Designing an antibody against acylphosphatase

The target is acylphosphatase: MQRVQILVSGKVQMVFFRVYTQKFARELSDVSGYVRNLPDGRVEILAEGSKESLAKLVNWAQKKGSPGSRVTKTDVKWNEIKIREYSDFQITY

The starting antibody Fv, numbered sequentially along its heavy (H:) and light (L:) chains, is: VH: QVQLKESGPGILQPSQTLSLTCSFSGFSLYEFGFMFSWIRQPSGKGLEWLAHINWLDGKAYNPSLKSRLKISKDTSNNQVFLKITSVDTADTATYYCVQIGSGYWGQGTSVTVSS VL: DIVLTQSPGSLAVSLGQRATISCRASESVVELGQSNLHWYQQKPGQPPKLLIYRASKRDSGIPDRFSGSGSRTDFTLTINPVEADDVATYYCQQFRNLPMTFGAGTKLEIK

The two are predicted to dock like this:
């Protein structure tokens, strides 16, 4: 089981990016975590799940995003975890 | 390598406030949204989860103790704190700082509430 | 709260024999396709040590004579063969829901 932090730069706030992230993450059967806007204009996605499912989430954030978004950069950090610490995928603030 | 170390008063009297500090190293875990928990164990008894905090100040408390607990952090000094108000002898236990996600436990700090 | 009931409370096992420890949850601990049930070993004067996570996965450095099994509400820790170093108290723990809860423990002794 992995944990990934994705810091998404570009036109990613005020474009429903968090709502679409939550929808995509919930369609993955084994992903929990959160998505939030950062004060600096980026979006943070923190997710835990299988490496396969999280790789799909990373690819979605890099290549697609929400319909109104434009992603210019993603900073991605991975860590191995043993025990799940989140029970759902939530929008936080 | 993640390391967790608890510190506390050792001994205090009923009605006082118990203040605990967890100092940790291996900073990458904190940067990745790991949660830090406080768990206690009275001598010869079971384990009780008290509270957790993540690096975003997301907090949760054991409902049976919520009115007496305050968890906080100092990210610049790699510390997590727990306060328990109005202690009594039932609060006598070993207190552990725990990173559940990675299975790391501190050595624990013994706290005795005596009259 | 999810209540975890461990049985037996204590057991004495001869060296080389099998020890079986049960943990029953008051409701399912499955979330997102994962069993959120974990096993710890605690020796006197030491913190708990993670043995098995997500019902059946051994932590790094845990010998394969420790195994976990079960699903949904009924879980088992098996130690086979039992060695002298296994004298400890064993706890199950769930984190499907808050509050996190632990079983009351099972004390293993050598007879």
């Amino acid at each position: 089981m992995q944990r990934v932090q994705i810091l998404v730069s570009g036109k990613v706030q005020m474009v429903f990016f968090r709502v679409y992230t939550q929808k995509f993450a919930r369609e993955l059967s084994d992903v929990s975590g959160y998505v939030r806007n950062l004060p600096d204009g980026r979006v943070e996605i923190l997710a835990e799940g299988s490496k396969e499912s999280l790789a799909k989430l990373v690819n979605w954030a890099q290549k697609k995003g929400s319909p109104g978004s434009r992603v210019t950069k993603t900073d991605v950090k991975w860590n191995e975890i043993k025990i799940r610490e989140y029970s759902d995928f939530q929008i936080t603030y | 390598q993640v390391q967790l170390k608890e510190s506390g008063p050792g001994i205090l009297q009923p009605s006082q406030t118990l203040s605990l500090t967890c100092s940790f190293s291996g900073f990458s875990l904190y940067e990745f949204g790991f949660m830090f928990s406080w768990i206690r164990q009275p001598s010869g008894k079971g384990l009780e989860w008290l509270a957790h905090i993540n690096w975003l100040d997301g907090k949760a408390y054991n409902p049976s103790l919520k009115s007496r607990l305050k968890i906080s952090k100092d990210t610049s000094n790699n510390q997590v704190f727990l306060k328990i108000t109005s202690v009594d002898t039932a609060d006598t236990a070993t207190y552990y700082c725990v990173q559940i996600g990675s299975g790391y436990w501190g050595q624990g700090t013994s706290v005795t509430v005596s009259s | 709260d999810i209540v975890l009931t461990q049985s037996p409370g204590s057991l004495a096992v001869s060296l080389g024999q099998r020890a079986t420890i049960s943990c029953r949850a008051s409701e399912s601990v499955v979330e997102l396709g994962q069993s959120n049930l974990h096993w710890y070993q605690q020796k006197p004067g030491q913190p708990p040590k993670l043995l098995i996570y997500r019902a059946s996965k051994r932590d790094s450095g845990i010998p394969d004579r420790f195994s976990g099994s079960g699903s949904r509400t009924d879980f088992t820790l098996t130690i086979n063969p039992v060695e002298a170093d296994d004298v400890a108290t064993y706890y199950c723990q769930q984190f499907r829901n808050l509050p996190m809860t632990f079983g009351a423990g099972t004390k293993l002794e050598i007879k």

All structures and shifts in binding described here are computed, not measured.

Problem: What happens to the starting design with glycine in place of H:Ile100, in CDR-H3?

Solution: Computed binding goes down. The isoleucine rests against the target's Ile83, a hydrophobic pairing that glycine cannot supply. This candidate has no reliable pose, so that explanation is an inference.

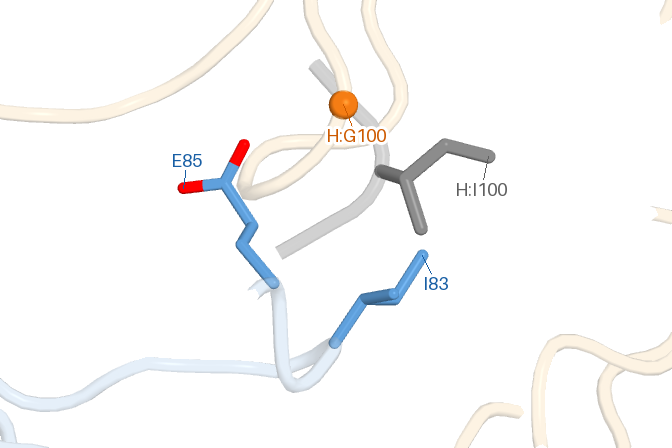
Glycine in place of H:Ile100 near Ile83 and Glu85, with the old side chain gray, the new residue orange and the target blue. Here and below, any dashes link polar atoms that lie close in one sampled model; a bond that most other predictions lack is treated as absent in the text.

Problem: How does asparagine fare in place of L:Leu32, in CDR-L1?

Solution: It lowers computed binding. Leucine lies against the target's Asp30, Ser32 and Arg84. Its nonpolar bulk may suit this patch despite the polar neighbors, though the asparagine candidate cannot be placed with confidence.

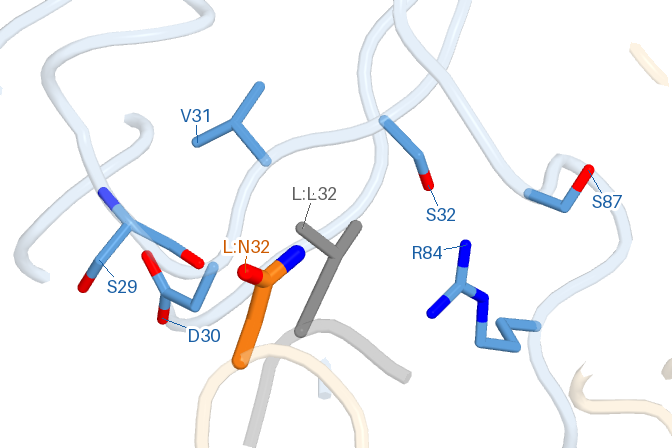
Asparagine in place of L:Leu32, with target residues including Asp30, Ser32 and Arg84.

Problem: What follows from tyrosine in place of H:Leu29 and threonine in place of L:Asn36?

Solution: Computed binding holds about level. In CDR-H1, a glancing contact shifts from the target's Asn79 to Lys77, and in CDR-L1 a faint one with Arg84 disappears. Elsewhere L:Glu31 meets the target's Ser87, while L:Gln34 leaves Met1. Both changed positions seem peripheral, and neither change is kept.

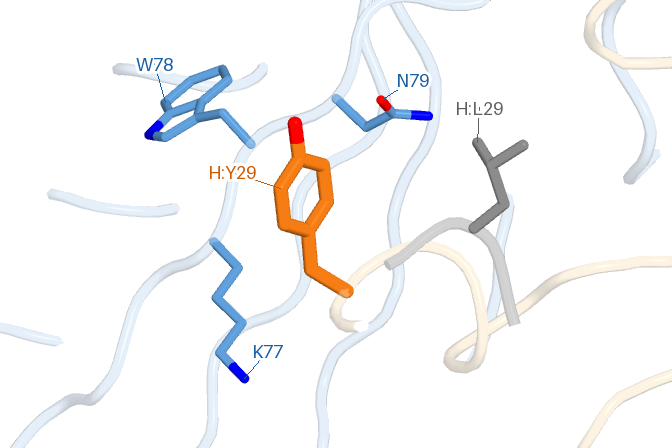
Tyrosine in place of H:Leu29 near Lys77, Trp78 and Asn79, with the old binder laid onto the new pose.

Problem: What does arginine do in place of the framework residue L:Tyr53?

Solution: Computed binding goes down sharply. The tyrosine ring lies against the target's Lys82, and arginine would put a positive charge beside another. Repulsion is plausible, but there is no dependable pose to confirm it.

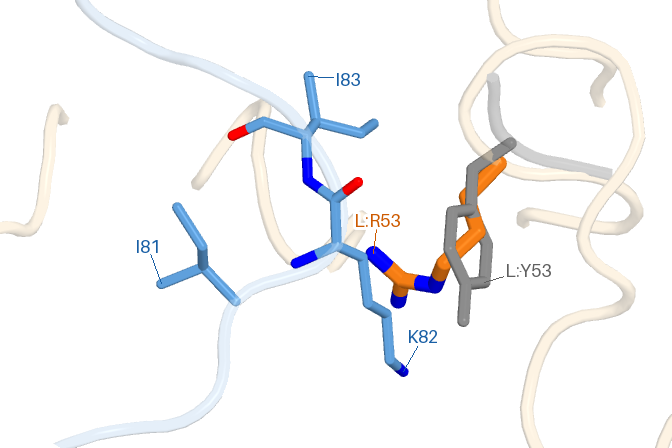
Arginine in place of L:Tyr53, laid onto the earlier design's pose beside Ile81, Lys82 and Ile83.

Problem: Consider leucine in place of H:Glu31 and tyrosine in place of H:Gln99. What is the effect?

Solution: The pair brings computed binding down. In CDR-H1, position 31 loses its backbone hydrogen bond to the target's Gln5. In CDR-H3, glutamine's hydrogen bond to Glu85 gives way to a ring that only grazes Arg3 and Glu85. H:Gly33 also loses its bond to Tyr86. New packing by H:Phe32 on Arg3 and Leu46 apparently cannot compensate, and neither change can be singled out.

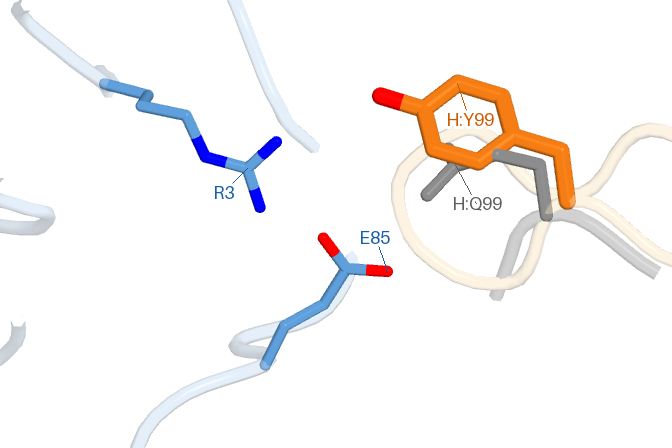
Tyrosine in place of H:Gln99, near Arg3 and Glu85.

Problem: What about isoleucine in place of H:Leu56, in CDR-H2?

Solution: Computed binding goes up, and this candidate becomes the current lead. Both isomers pack against the target's Tyr34 and Arg36, so the local contacts do not explain the gain. Branching nearer the backbone may settle the loop differently, and a salt bridge appears between H:Glu31 and the target's Lys77.

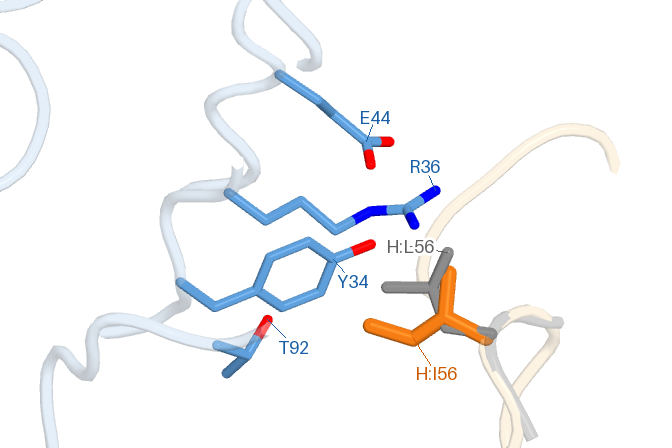
Isoleucine in place of H:Leu56, with Tyr34, Arg36, Glu44 and Thr92.

Problem: How does CDR-H1 respond to isoleucine in place of H:Gly33 and phenylalanine in place of H:Met35?

Solution: Computed binding drops steeply. Isoleucine reaches the target's Arg3, Gln5 and Leu46 but gives up glycine's backbone hydrogen bond to Tyr86. Phenylalanine, like methionine, sits against Glu85 and Tyr86. Both H:Glu31 and H:Phe32 lose hold of Lys77, suggesting that the combined bulk displaces the loop.

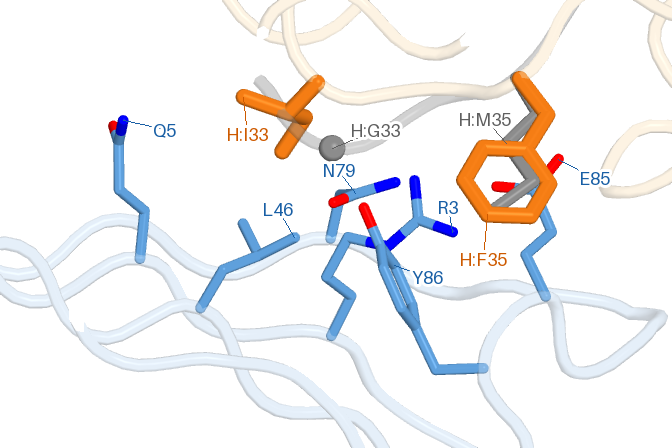
Isoleucine in place of H:Gly33 and phenylalanine in place of H:Met35, with Arg3, Gln5, Leu46, Asn79, Glu85 and Tyr86.

Problem: What does glycine in place of H:Ile100 do in the current lead?

Solution: Computed binding goes down again. Glycine scarcely reaches the target's Ile83. The H:Glu31 salt bridge is also lost, along with H:Met35's packing on Tyr86 and H:Trp55's hydrogen bond to Tyr34. The isoleucine thus seems to steady the wider interface.

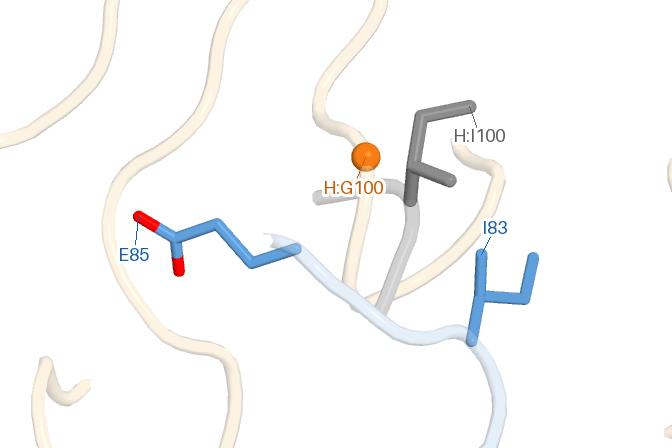
Glycine in place of H:Ile100, beside Ile83 and Glu85.

Problem: What comes of asparagine in place of H:Phe32, in CDR-H1?

Solution: Down goes computed binding. The ring covers the target's Lys77 and Asn79, whereas asparagine offers only a backbone hydrogen bond to Arg3. H:Asn54 also loses its bond to Tyr86. A small polar side chain probably buries too little of this strand.

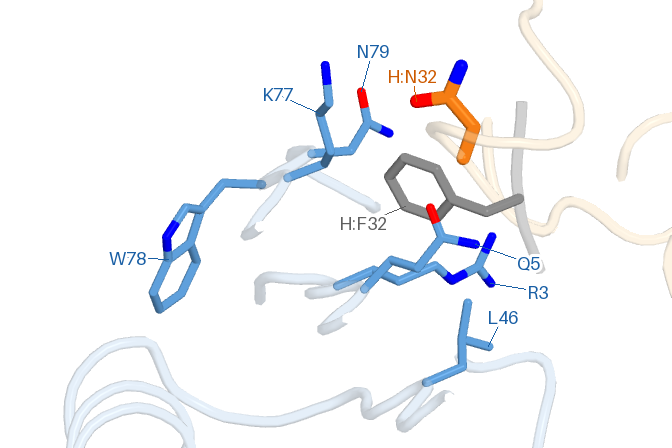
Asparagine in place of H:Phe32, with target residues including Arg3, Lys77 and Asn79.

Problem: How does isoleucine perform in place of H:Met35?

Solution: Computed binding falls. Both residues pack on the target's Glu85 and Tyr86, but the neighboring hydrogen bond from H:Asn54 to Tyr86 disappears. Branching close to the backbone may fit this spot poorly.

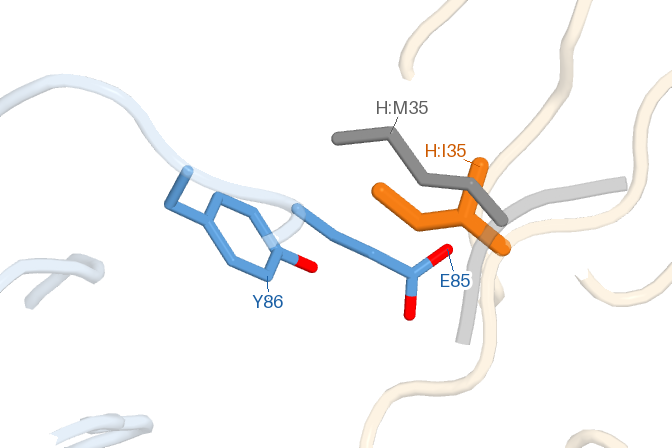
Isoleucine in place of H:Met35, against Glu85 and Tyr86.

Problem: What is the result of glutamine in place of H:Gly58, in CDR-H2?

Solution: Computed binding rises, making this the current lead. Glycine has no lasting contact, while the longer, polar glutamine brushes the target's Tyr34, Tyr86 and Thr92. L:Tyr53 also gains packing on Ile83. Such light contacts explain the gain only in part.

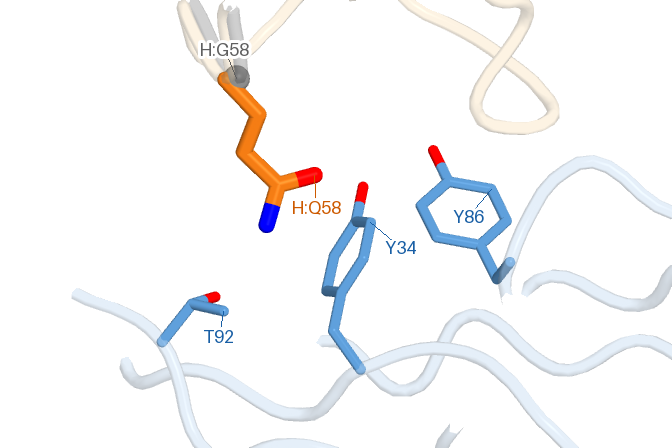
Glutamine in place of H:Gly58, near Tyr34, Tyr86 and Thr92.

Problem: What does isoleucine in place of H:Gly33 do alone?

Solution: It takes computed binding down. The backbone hydrogen bond switches from the target's Tyr86 to Arg3, and the side chain meets Gln5 and Leu46. Although H:Trp55 and H:Gln58 gain hydrogen bonds to Glu44 and Thr92, H:Glu31 and H:Phe32 again release Lys77. Glycine probably lets the loop sit in a way that isoleucine prevents.

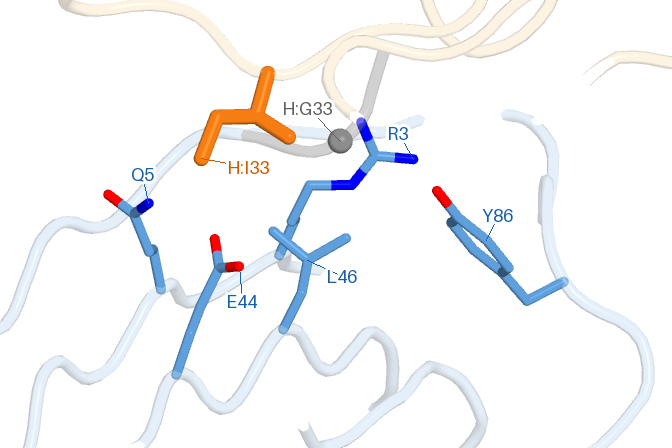
Isoleucine in place of H:Gly33, with Arg3, Gln5, Glu44, Leu46 and Tyr86.

Problem: What happens with leucine in place of H:Phe32 and histidine in place of L:Tyr53?

Solution: Computed binding hardly moves, so the current lead stays. Leucine abandons the target's Lys77, Trp78 and Asn79 and merely skims the strands around Gln5, while H:Gly33 takes over the backbone bond to Arg3. Histidine loses Ile83 but keeps a ring against Lys82 and adds a hydrogen bond to its backbone. One change may be offsetting the other.

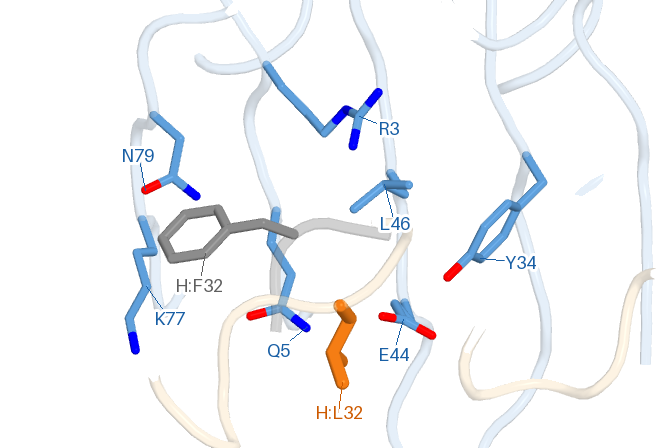
Leucine in place of H:Phe32, with target residues including Arg3, Gln5, Lys77 and Asn79.

Problem: What about isoleucine in place of H:Gly101, in CDR-H3?

Solution: Computed binding goes down. The backbone still pairs with the target's Lys82 and Ile83, and the side chain adds packing on Ile81, Ile83 and Glu85. However, the backbone bond to Glu85 goes, as do CDR-H1's salt bridge to Lys77 and its bonds to Arg3 and Tyr86. Bulk here appears to nudge the heavy chain out of position.

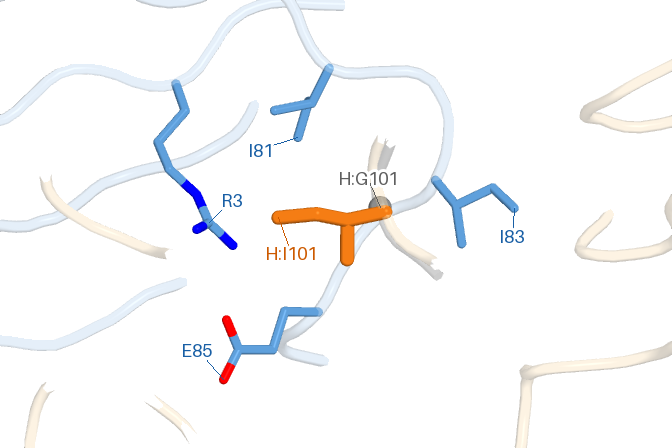
Isoleucine in place of H:Gly101, with Arg3, Ile81, Ile83 and Glu85.

Problem: How does the design fare with phenylalanine in place of H:Met35 and tyrosine in place of H:Trp55?

Solution: Computed binding goes up, and both changes enter the current lead. Phenylalanine preserves methionine's contacts with the target's Glu85 and Tyr86. In CDR-H2, tryptophan leans on Arg36, whereas tyrosine hydrogen-bonds to Gln5, Tyr34 and Glu44, a polar cluster well suited to a hydroxyl. The pair gains even though H:Gln99 and H:Gly101 lose their bonds to Glu85. The new network may be the reason, but neither change is tested alone.

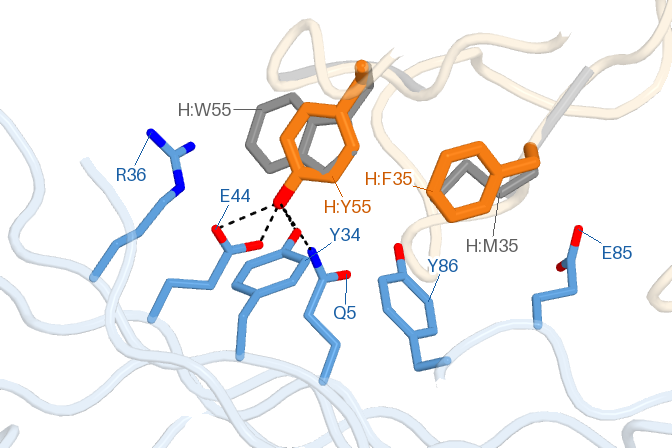
Tyrosine in place of H:Trp55 and phenylalanine in place of H:Met35, with Gln5, Tyr34, Arg36, Glu44, Glu85 and Tyr86.

Problem: What follows from serine in place of L:Leu32 and glutamate in place of L:Tyr53?

Solution: Computed binding goes down by a wide margin. Serine keeps the target's Asp30 and bonds to the backbone of Ser29, but loses Arg84. Glutamate touches Lys82 without forming a salt bridge. L:Arg54 loses its bond to the Lys82 backbone, and H:Phe34 leaves Arg3 and Ile81. Losing leucine's bulk, tyrosine's ring or both could be responsible.

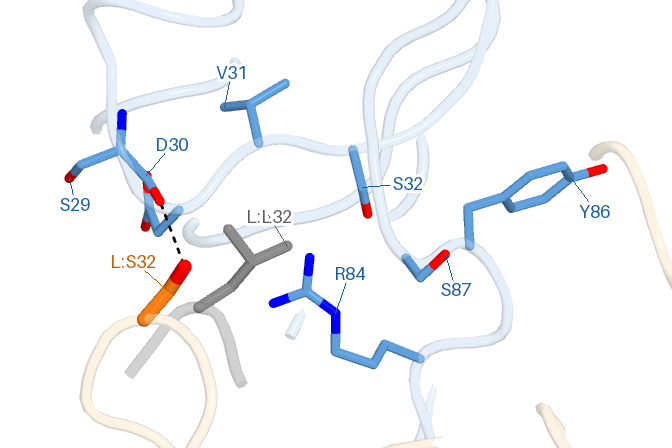
Serine in place of L:Leu32, with target residues including Ser29, Asp30 and Arg84.

Problem: What does leucine do in place of H:Asn54, in CDR-H2?

Solution: Computed binding declines. Asparagine hydrogen-bonds to the target's Tyr86, and leucine, similar in size but nonpolar, can only rest against it. Gains elsewhere, including H:Ile56 on Thr92 and a bond from L:Asn36 to Arg84, seem not to repay the loss.

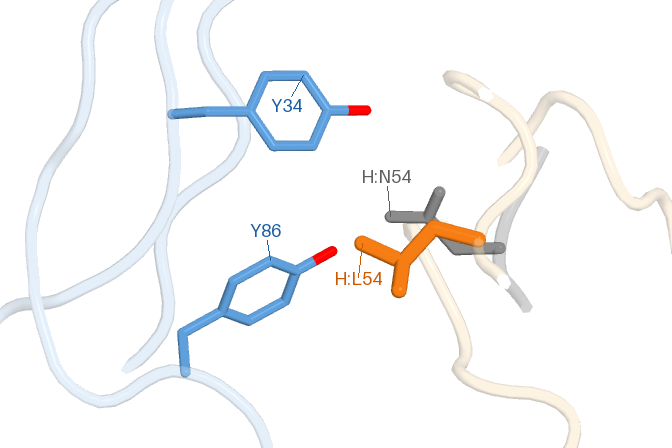
Leucine in place of H:Asn54, near Tyr34 and Tyr86.

The best design overall carries H:Phe35, H:Tyr55, H:Ile56 and H:Gln58. Its computed binding is far above that of the start, and its interface is predicted with confidence.

Its sequence is: VH: QVQLKESGPGILQPSQTLSLTCSFSGFSLYEFGFFFSWIRQPSGKGLEWLAHINYIDQKAYNPSLKSRLKISKDTSNNQVFLKITSVDTADTATYYCVQIGSGYWGQGTSVTVSS VL: DIVLTQSPGSLAVSLGQRATISCRASESVVELGQSNLHWYQQKPGQPPKLLIYRASKRDSGIPDRFSGSGSRTDFTLTINPVEADDVATYYCQQFRNLPMTFGAGTKLEIK

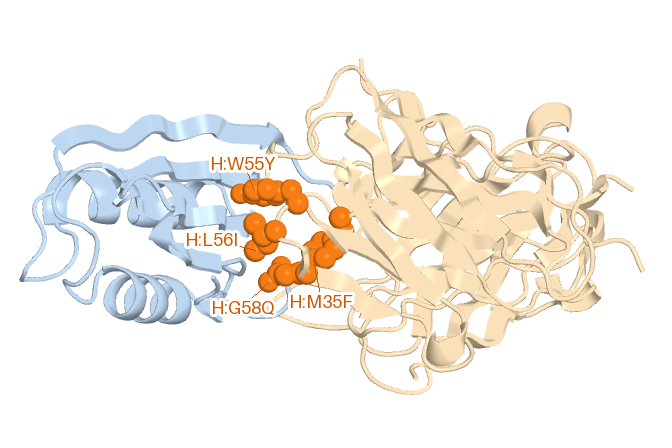
The final complex, with the target pale blue, the binder pale orange and the side chains that differ from the start as orange spheres.

The predictions favor a binder that grips the target's loop from Lys82 to Tyr86. That means hydrophobic H:Ile100 on Ile83, H:Gly101 pairing backbone to backbone, and an uncharged ring at L:53 against Lys82, whose charge is met by L:Asp59. H:Phe35 covers Glu85 and Tyr86, while H:Gly33 and polar H:Asn54 hydrogen-bond to Tyr86. Nearby, L:Leu32 lends nonpolar bulk to Asp30 and Arg84.

On the target's strands, they favor a large hydrophobic residue at H:32 over Lys77 to Asn79 and isoleucine at H:56 against Tyr34 and Arg36, with glutamine at H:58 on the rim. Tyrosine at H:55, favored together with H:Phe35, serves Gln5, Tyr34 and Glu44.

They disfavor bulky replacements for H:Gly33 and H:Gly101, isoleucine at H:35, glycine at H:100, leucine at H:54, small polar residues at H:32 and L:32, and arginine, or possibly any charge, at L:53. Added packing tends not to raise computed binding when it costs existing hydrogen bonds.